# Reading a Nanobody Interface on PsaE, One Swap at a Time

The surface this nanobody covers has a tyrosine standing at its centre. Around it lie a second tyrosine on a neighbouring loop, a corner where an arginine sits close to acidic and polar residues, and a strand whose backbone is open to hydrogen bonding. The target is Photosystem I reaction center subunit IV, also called PsaE, a small protein on the stromal side of photosystem I. Every structure and binding outcome here was computed from predicted interfaces; none has been measured.

Target sequence: MSEQDNFIEKGSKVKILRSESYWYQDSGTVLKVESDSNCIYPVLVRFDKVNYAGVNTNSFSKQELSFIS

Starting binder sequence: QVQLVETGGGLVQAGGSLRLSCVASGGTSSIVSVGWFRQAPGKERDFVAGIIWSDGKAYYQDSVKGRFTISRDNAKNTVYLQMNSLKPEDTAVYYCKADVRIPGNPYGIYEVWGRGTLVTVSS

Here is the predicted structure of the unmutated complex.
Amino acid sequence: MSEQDNFIEKGSKVKILRSESYWYQDSGTVLKVESDSNCIYPVLVRFDKVNYAGVNTNSFSKQELSFIS
Amino acid sequence: QVQLVETGGGLVQAGGSLRLSCVASGGTSSIVSVGWFRQAPGKERDFVAGIIWSDGKAYYQDSVKGRFTISRDNAKNTVYLQMNSLKPEDTAVYYCKADVRIPGNPYGIYEVWGRGTLVTVSS
């Protein structure tokens, strides 16, 4: 875990580090961080662009994200 | 959990055809969409074609329009990629990917990938 995980909250801008993700190295805005400790992908991220299916959100773990601002 | 397995890859001459299959299992009612992606050596994984699970609407990268067709068979939980008029630049490992709803989270979506199938197009 990095120190950047401490800044990831609703409204944070983040970069996607999941190398197999469609969104890899794109940036997005955190919409919600699930409080349930059993949720493996608690960070919901919204992107400005949509993917091929019109989807503009995806869920990640904090380890898969890099805080930008 | 949703699992995806691709089959149908192989060696084919330029101008030939192949049909790839992506068989989905486990929790398939949670699938929002399925797409095919490809990765050539030394390159990033690129979108090829996708299909929306709810209405069957298909989308294609410009370079494959008119040559590739994505379709699905709901009874078999299988998505197909029919690849016609193949070119050497279509050589890549082809992956299927599903966007899947997280149980109990109406806005949560995660990505599931298959292991890929190699397509080699010789000139």
């Amino acid at each position: 875990m990095s120190e950047q995980d401490n800044f990831i909250e609703k409204g944070s801008k983040v970069k996607i580090l999941r190398s197999e993700s469609y969104w890899y190295q794109d940036s997005g805005t955190v919409l919600k961080v699930e409080s349930d400790s059993n949720c493996i992908y608690p960070v919901l991220v919204r992107f400005d662009k949509v993917n091929y299916a019109g989807v503009n959100t995806n869920s990640f773990s904090k380890q898969e994200l890099s805080f930008i601002s | 959990q949703v699992q995806l397995v691709e089959t149908g890859g192989g060696l084919v001459q330029a101008g030939g055809s192949l049909r790839l299959s992506c068989v989905a299992s486990g929790g398939t009612s949670s699938i929002v969409s399925v797409g095919w992606f490809r990765q050539a050596p030394g390159k990033e994984r690129d979108f090829v074609a996708g299909i929306i699970w709810s209405d069957g609407k298909a989308y294609y990268q410009d370079s494959v329009k008119g040559r590739f067709t994505i379709s699905r068979d709901n009874a078999k939980n299988t998505v197909y990629l029919q690849m016609n008029s193949l070119k050497p630049e279509d050589t890549a490992v082809y992956y299927c990917k599903a966007d899947v709803r997280i149980p109990g989270n109406p806005y949560g979506i995660y990505e599931v990938w298959g292991r890929g199938t190699l397509v080699t197009v010789s000139s």

Numbering simply counts along each chain, not by an antibody scheme. In the starting model, the binder's G35, F37, F47 and Y59 all meet target Y52. In the third binding loop, CDR3, D99 hydrogen-bonds to target N51, N105 to target E34, and Y110 packs against target Y41. Binder E111 forms a salt bridge with target R18, while I109 pairs with the strand at target S59. Each candidate below is compared with the working design, meaning the best one at that point.

## D99V

If I had to sum up D99V in a phrase, it'd be much worse, as a prediction. The working design stays as it was. D99 sits in CDR3, where its side chain hydrogen-bonds to target N51. With valine there, the model finds no binding arrangement it trusts. A likely reason is that valine gives up aspartate's negative charge and offers only a greasy surface in its place.

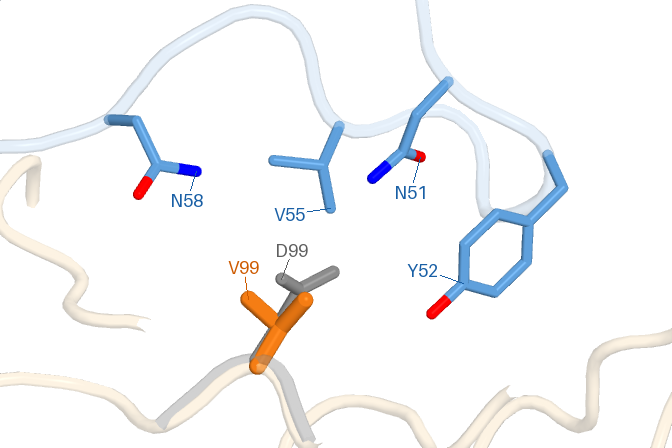
Close-up of D99V laid onto the earlier design's pose, near target N51, Y52, V55 and N58, with the old side chain in gray, the new one in orange and the target in blue. The close-ups each come from a single predicted structure, whose polar contacts are dashed; the text follows the consensus of the predictions, so the two can differ.

## S33R/I109L/E111Q

Assuming the binder acquires S33R/I109L/E111Q, the complex with the target is predicted to be far less stable, so none of the three is kept. S33, in CDR1, only grazes target Y52 and A53. I109 packs on V55 and N58 and pairs with S59, and E111 holds R18, S21 and Y22. The new model has no reliable placement. E111Q removes the charge facing R18, which probably hurts, but the swaps came together and the blame can't be divided.

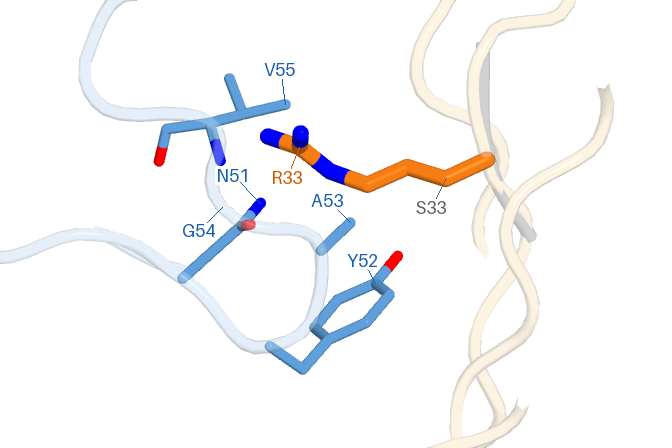
Close-up of S33R laid onto the earlier design's pose, near target N51, Y52, A53, G54 and V55.

## G50V/D99N/I102A

Our model estimated that G50V/D99N/I102A greatly diminishes binding, and the working design is unchanged. G50 in CDR2 brushes target Y52, D99 hydrogen-bonds to N51, and I102 lightly touches Y41 and S59. All three contacts become uncertain in the candidate. Asparagine is close to aspartate in size but uncharged, so losing the charge may matter again. This trial alone can't separate that from the other two swaps.

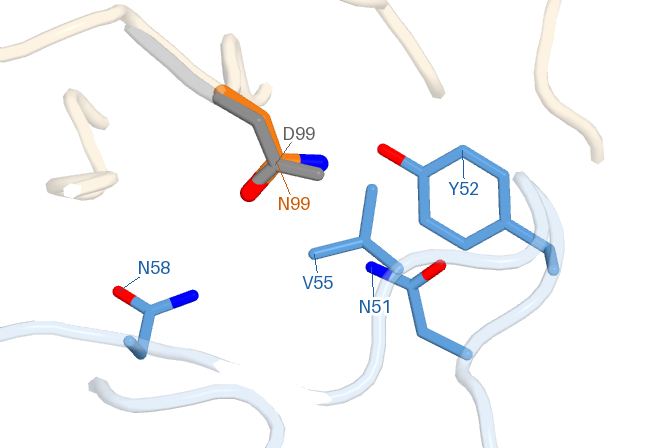
Close-up of D99N laid onto the earlier design's pose, near target N51, Y52, V55 and N58.

## I51D

Looking at I51D, the predicted binding verdict is unfavorable, though less severely so than for the candidates above. The swap is dropped. I51 is a CDR2 residue with only a slight touch on target Y52, and with aspartate the model no longer gives a dependable pose. So light a contact explains little by itself. Putting a charge where a greasy side chain sat may be the trouble.

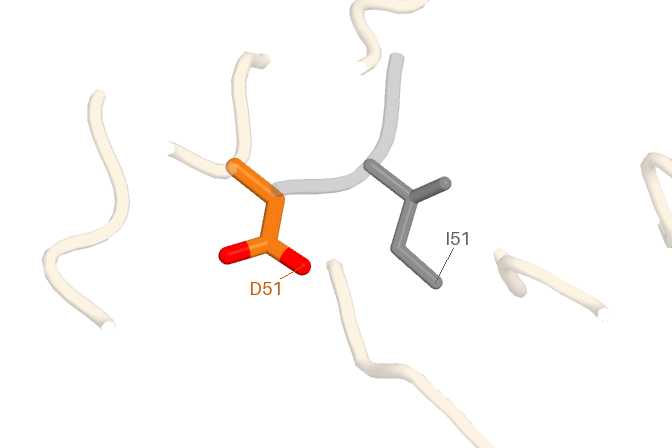
Close-up of I51D, with no target residue near enough to be drawn.

## G35P

Adding G35P to the binder should make binding tighter, by the model's estimate, and the swap is carried forward. G35 in CDR1 offers target Y52 a backbone hydrogen bond; proline packs against that tyrosine instead. Nearby, binder K97 and D99 both gain hydrogen bonds to Y52, and D99 packs on it too. The costs are D99's bond to N51 and E111's salt bridge with R18. Proline's greasy ring probably suits an aromatic neighbour better than bare glycine does.

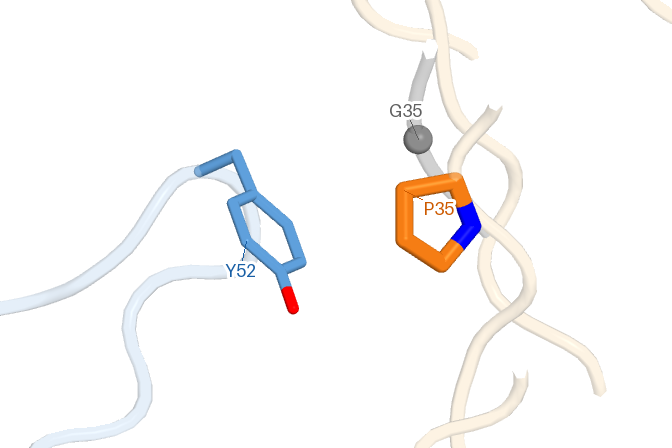
Close-up of G35P beside target Y52.

## Y59S

If I had to sum up Y59S in a word, it'd be neutral, again as a prediction. The working design keeps its tyrosine. Y59, in CDR2, packs on target Y52 and A53, whereas the much smaller serine just grazes Y52. Losing an aromatic contact at so little predicted cost suggests that the other residues around Y52 already do most of the work.

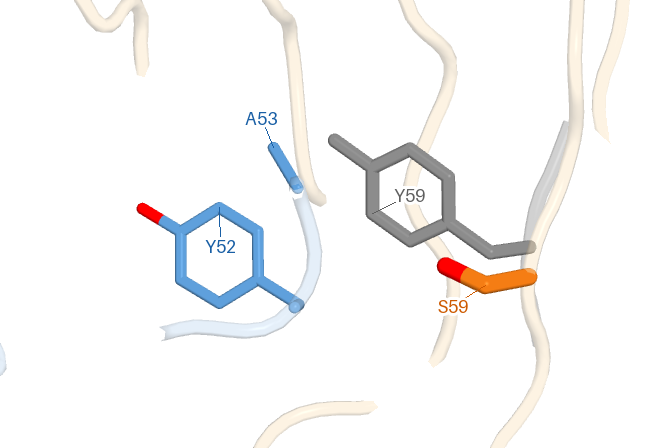
Close-up of Y59S near target Y52 and A53.

## G108H

Assuming the binder acquires G108H, the complex with the target is expected to be far less stable, and the glycine stays. G108 lies in CDR3, lightly touching target L44 and S59 where the loop runs close to the strand. With histidine, the model can't place the binder reliably. Glycine has no side chain, so the likeliest problem is bulk in a tight spot.

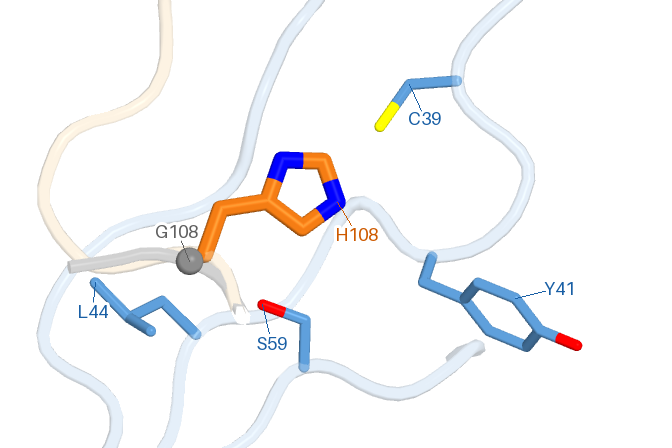
Close-up of G108H laid onto the earlier design's pose, near target C39, Y41, L44 and S59.

## Y107S/G108L/I109R

Our model estimated that Y107S/G108L/I109R strongly diminishes binding, and nothing carries over. These are three neighbours in CDR3. Y107 packs on target L44 and makes a backbone hydrogen bond to T57, G108 touches L44 and S59, and I109 pairs with S59 through its backbone. None of this survives in a trustworthy model. Leucine adds bulk at 108, as histidine did, but the other two swaps could share the damage.

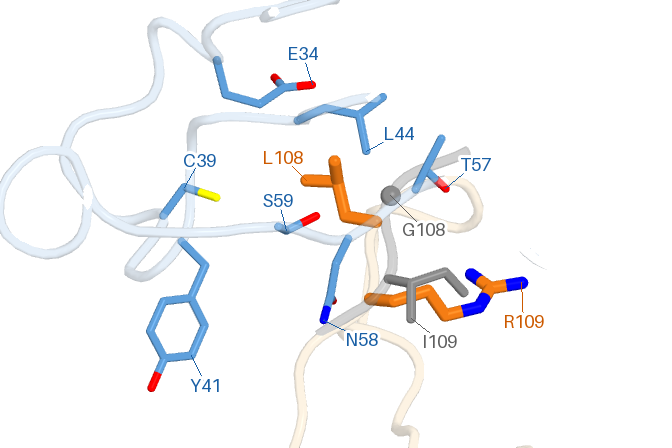
Close-up of G108L and I109R near target E34, C39, Y41, L44, T57, N58 and S59.

## E111I

Looking at E111I, the predicted binding verdict is strongly unfavorable, and glutamate is retained. In the working design, the E111 side chain hydrogen-bonds to target S21 and N58 and to the backbone of Y22. With isoleucine, no dependable pose emerges. Isoleucine is greasy and can't form those side-chain hydrogen bonds, a plausible reason for the loss.

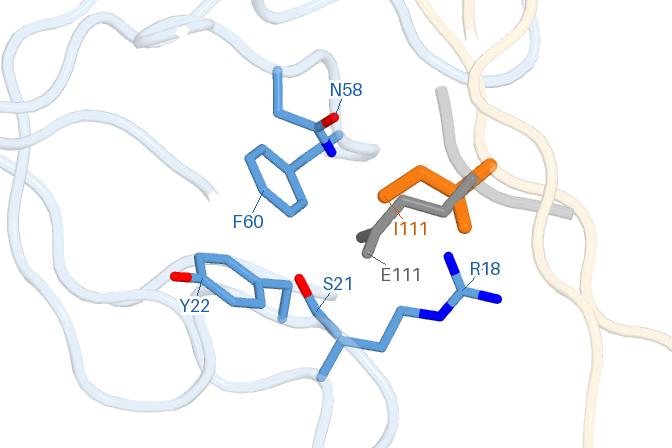
Close-up of E111I laid onto the earlier design's pose, near target R18, S21, Y22, N58 and F60.

## D99N

Adding D99N to the binder should make binding much weaker, according to the prediction, so the aspartate stays. Here the swap is tested alone, in a design where D99 hydrogen-bonds to and packs on target Y52. The candidate has no pose the model stands behind. Asparagine can still hydrogen-bond and is nearly the same size, which points to the missing negative charge.

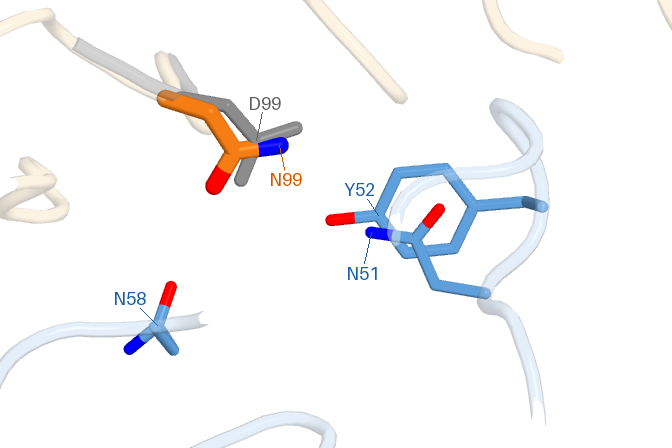
Close-up of D99N laid onto the earlier design's pose, near target N51, Y52 and N58.

## G50V

If I had to sum up G50V in a phrase, it'd be much better, on the model's reckoning, and the swap joins the working design. G50 has no steady contact with the target, while valine packs on Y52. Binder Y59 loses its own packing on Y52 in the process, which Y59S suggested is affordable. The gain probably comes from giving the tyrosine a compact greasy partner.

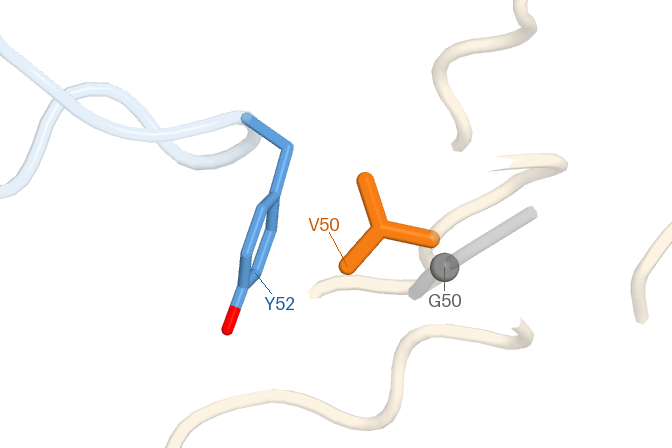
Close-up of G50V beside target Y52.

## S33T/I109T/Y110I

Assuming the binder acquires S33T/I109T/Y110I, the complex with the target is predicted to be more stable, and all three swaps are carried forward. The whole pose shifts. T33 still only grazes target Y52 and A53, and I110 packs on Y41 as Y110 did. T109 trades its backbone pairing with S59 for backbone hydrogen bonds to R18 and N58.

Elsewhere, binder I102 now packs on Y41, and N105 leaves E34 to pack on Y41 and hydrogen-bond to its backbone. I52's packing on A53 and Y107's bond to T57 disappear. The fuller set of contacts at Y41 may help, but this candidate doesn't show which swap earns the credit.

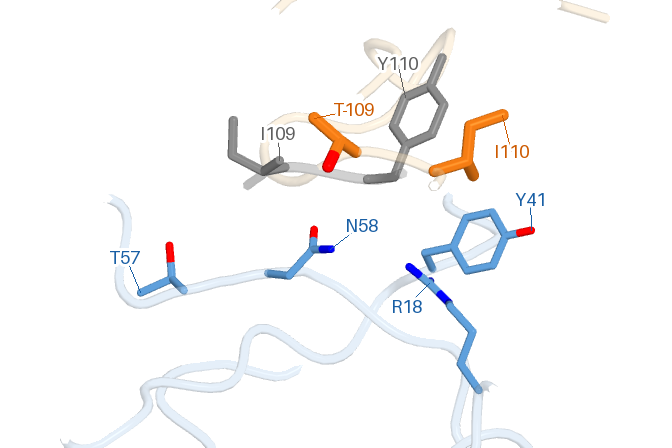
Close-up of I109T and Y110I near target R18, Y41, T57 and N58.

## E111K

Our model estimated that E111K sharply diminishes binding, so the working design stands. In the shifted pose, E111 forms a salt bridge with target R18 and hydrogen-bonds to S21, N58 and the backbone of Y22. Lysine leaves the model without a reliable pose. It reverses the charge, setting positive against positive at R18, and that repulsion is the likely cause.

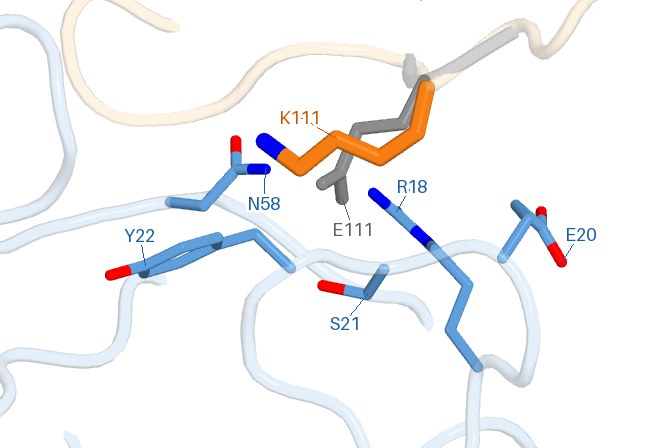
Close-up of E111K laid onto the earlier design's pose, near target R18, E20, S21, Y22 and N58.

## P35M/V50L/G108Y

Looking at P35M/V50L/G108Y, the predicted binding verdict is heavily unfavorable, and all three are dropped. P35 and V50 both pack on target Y52, and G108 brushes N58 and S59. Those contacts can't be placed with any assurance in the candidate. Tyrosine is a large addition at 108, where histidine alone was costly, so it's a reasonable suspect. The methionine and leucine swaps aren't cleared, though.

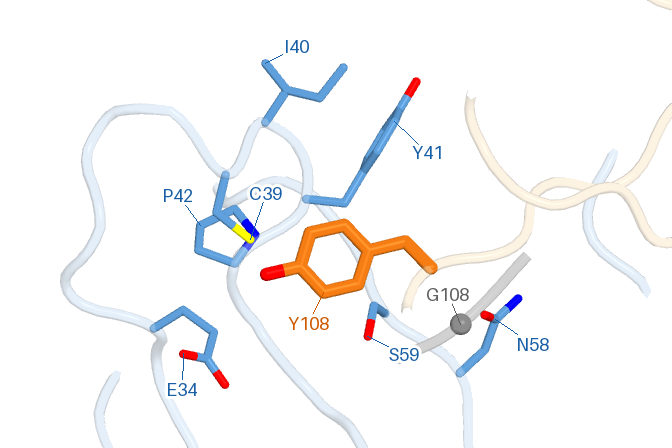
Close-up of G108Y laid onto the earlier design's pose, near target E34, C39, I40, Y41, P42, N58 and S59.

## N105I

Adding N105I to the binder should make binding weaker, the model predicts, and asparagine stays. N105 packs on target Y41 and hydrogen-bonds to its backbone. Isoleucine packs on E34 instead, and binder I102 loses Y41, P106 loses E34 and Y107 loses its backbone bond to S59. A greasy side chain set against an acidic one is probably a poor exchange.

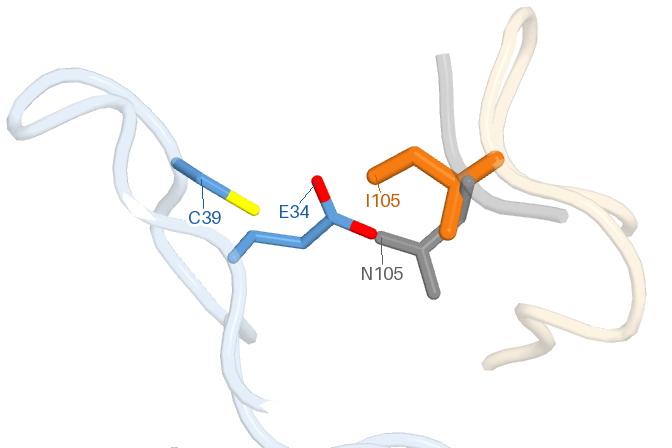
Close-up of N105I, with the old binder laid onto the new pose, near target E34 and C39.

## I110V

If I had to sum up I110V in a word, it'd be neutral, as far as the model can tell, and isoleucine is kept. I110 packs on target Y41, and so does valine. The two are both greasy and differ little in size, which likely explains why the predicted binding hardly moves.

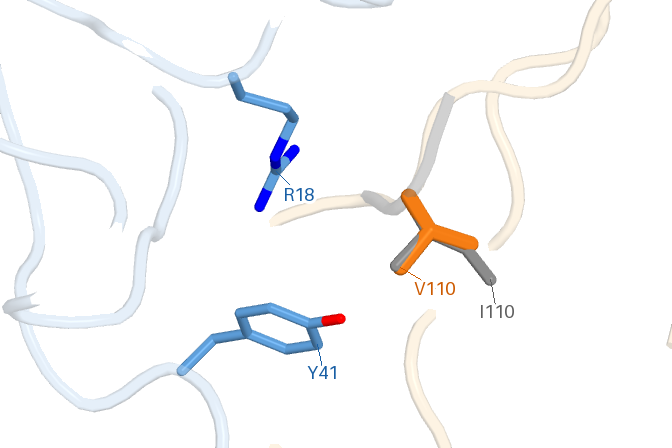
Close-up of I110V near target R18 and Y41.

## T109I

Assuming the binder acquires T109I, the complex with the target is predicted to be far less stable, so threonine stays. This swap restores the starting residue inside the shifted pose. The backbone hydrogen bond to N58 survives, but the one to R18 goes, along with N105's contacts to Y41 and P106's packing on E34. Isoleucine's greasier, slightly larger side chain may no longer suit the rearranged loop.

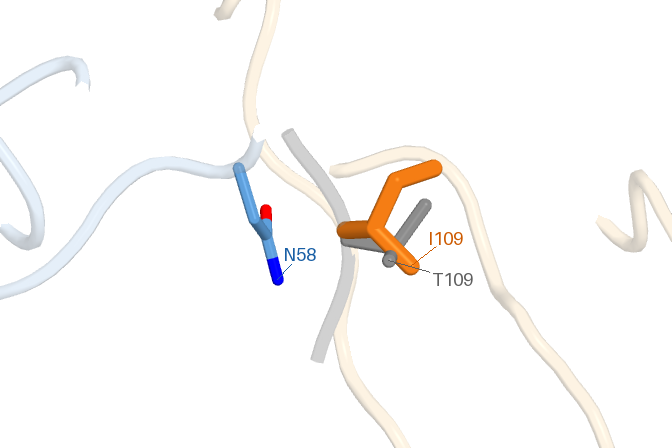
Close-up of T109I near target N58.

## N105L

Our model estimated that N105L does not noticeably change binding, and the working design keeps asparagine. Leucine gives up the hydrogen bond to the Y41 backbone but still packs on that tyrosine, and binder P106 gains packing on C39. I102's contact with Y41 and T109's backbone bond to R18 are lost. Staying on Y41, where isoleucine did not, may be what spares this candidate.

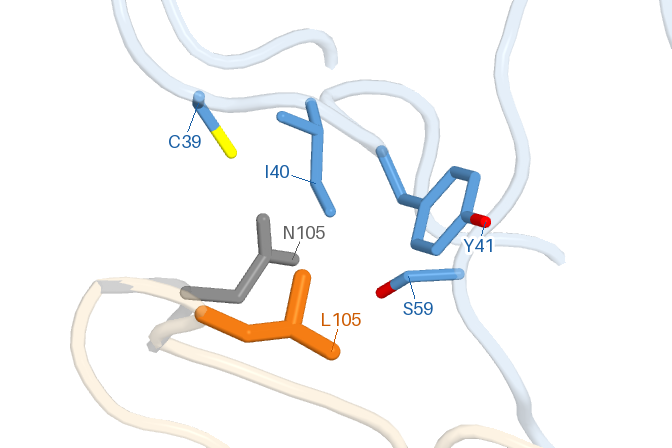
Close-up of N105L near target C39, I40, Y41 and S59.

## N105Q/P106L/G108I

Looking at N105Q/P106L/G108I, the predicted binding verdict is very unfavorable, and none is adopted. Q105 loses its hold on target Y41, and L106 loses P106's packing on E34. I108 does gain packing on Y41 and S59, and binder E111 packs on E20, but T109's backbone bond to R18 goes. Added bulk at 108 is again a suspect, though the three swaps can't be separated.

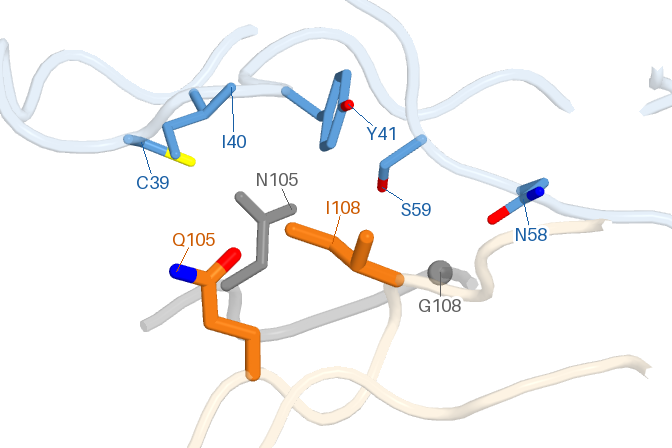
Close-up of N105Q and G108I near target C39, I40, Y41, N58 and S59.

## The final design

The overall best is the design carrying S33T/G35P/G50V/I109T/Y110I, predicted to bind far better than the starting one.

Final binder sequence: QVQLVETGGGLVQAGGSLRLSCVASGGTSSIVTVPWFRQAPGKERDFVAVIIWSDGKAYYQDSVKGRFTISRDNAKNTVYLQMNSLKPEDTAVYYCKADVRIPGNPYGTIEVWGRGTLVTVSS

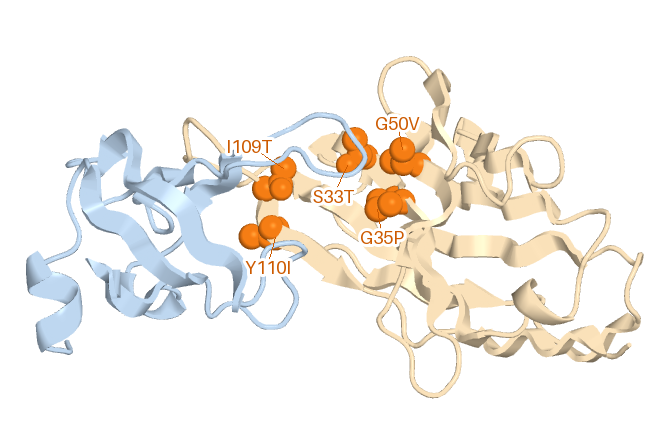
The whole final complex, with the target in pale blue, the binder in pale orange and the side chains that differ from the start as orange spheres.

## What this target wants from a binder

The predictions favor building around target Y52. Compact, greasy residues suit it: proline at binder 35 and valine at 50 each help when introduced alone, next to the framework phenylalanines F37 and F47. Position 59 can shrink to serine at little predicted cost.

Two acids look close to essential. D99 fails as valine and as asparagine, so keep its negative charge beside Y52. E111 fails as isoleucine and as lysine, and a candidate containing glutamine there fails too, so keep an acid facing R18, S21 and N58.

Target Y41 wants greasy packing. Isoleucine and valine serve about equally at 110, while 105 accepts asparagine or leucine but not isoleucine. Threonine at 109 matters in the final pose, since returning it to isoleucine is costly, though its benefit on arrival can't be split from its companions'.

Above all, avoid bulk at 108. Histidine fails there alone, and every candidate with leucine, tyrosine or isoleucine at that position fails in company. A charge at 51 is also best avoided.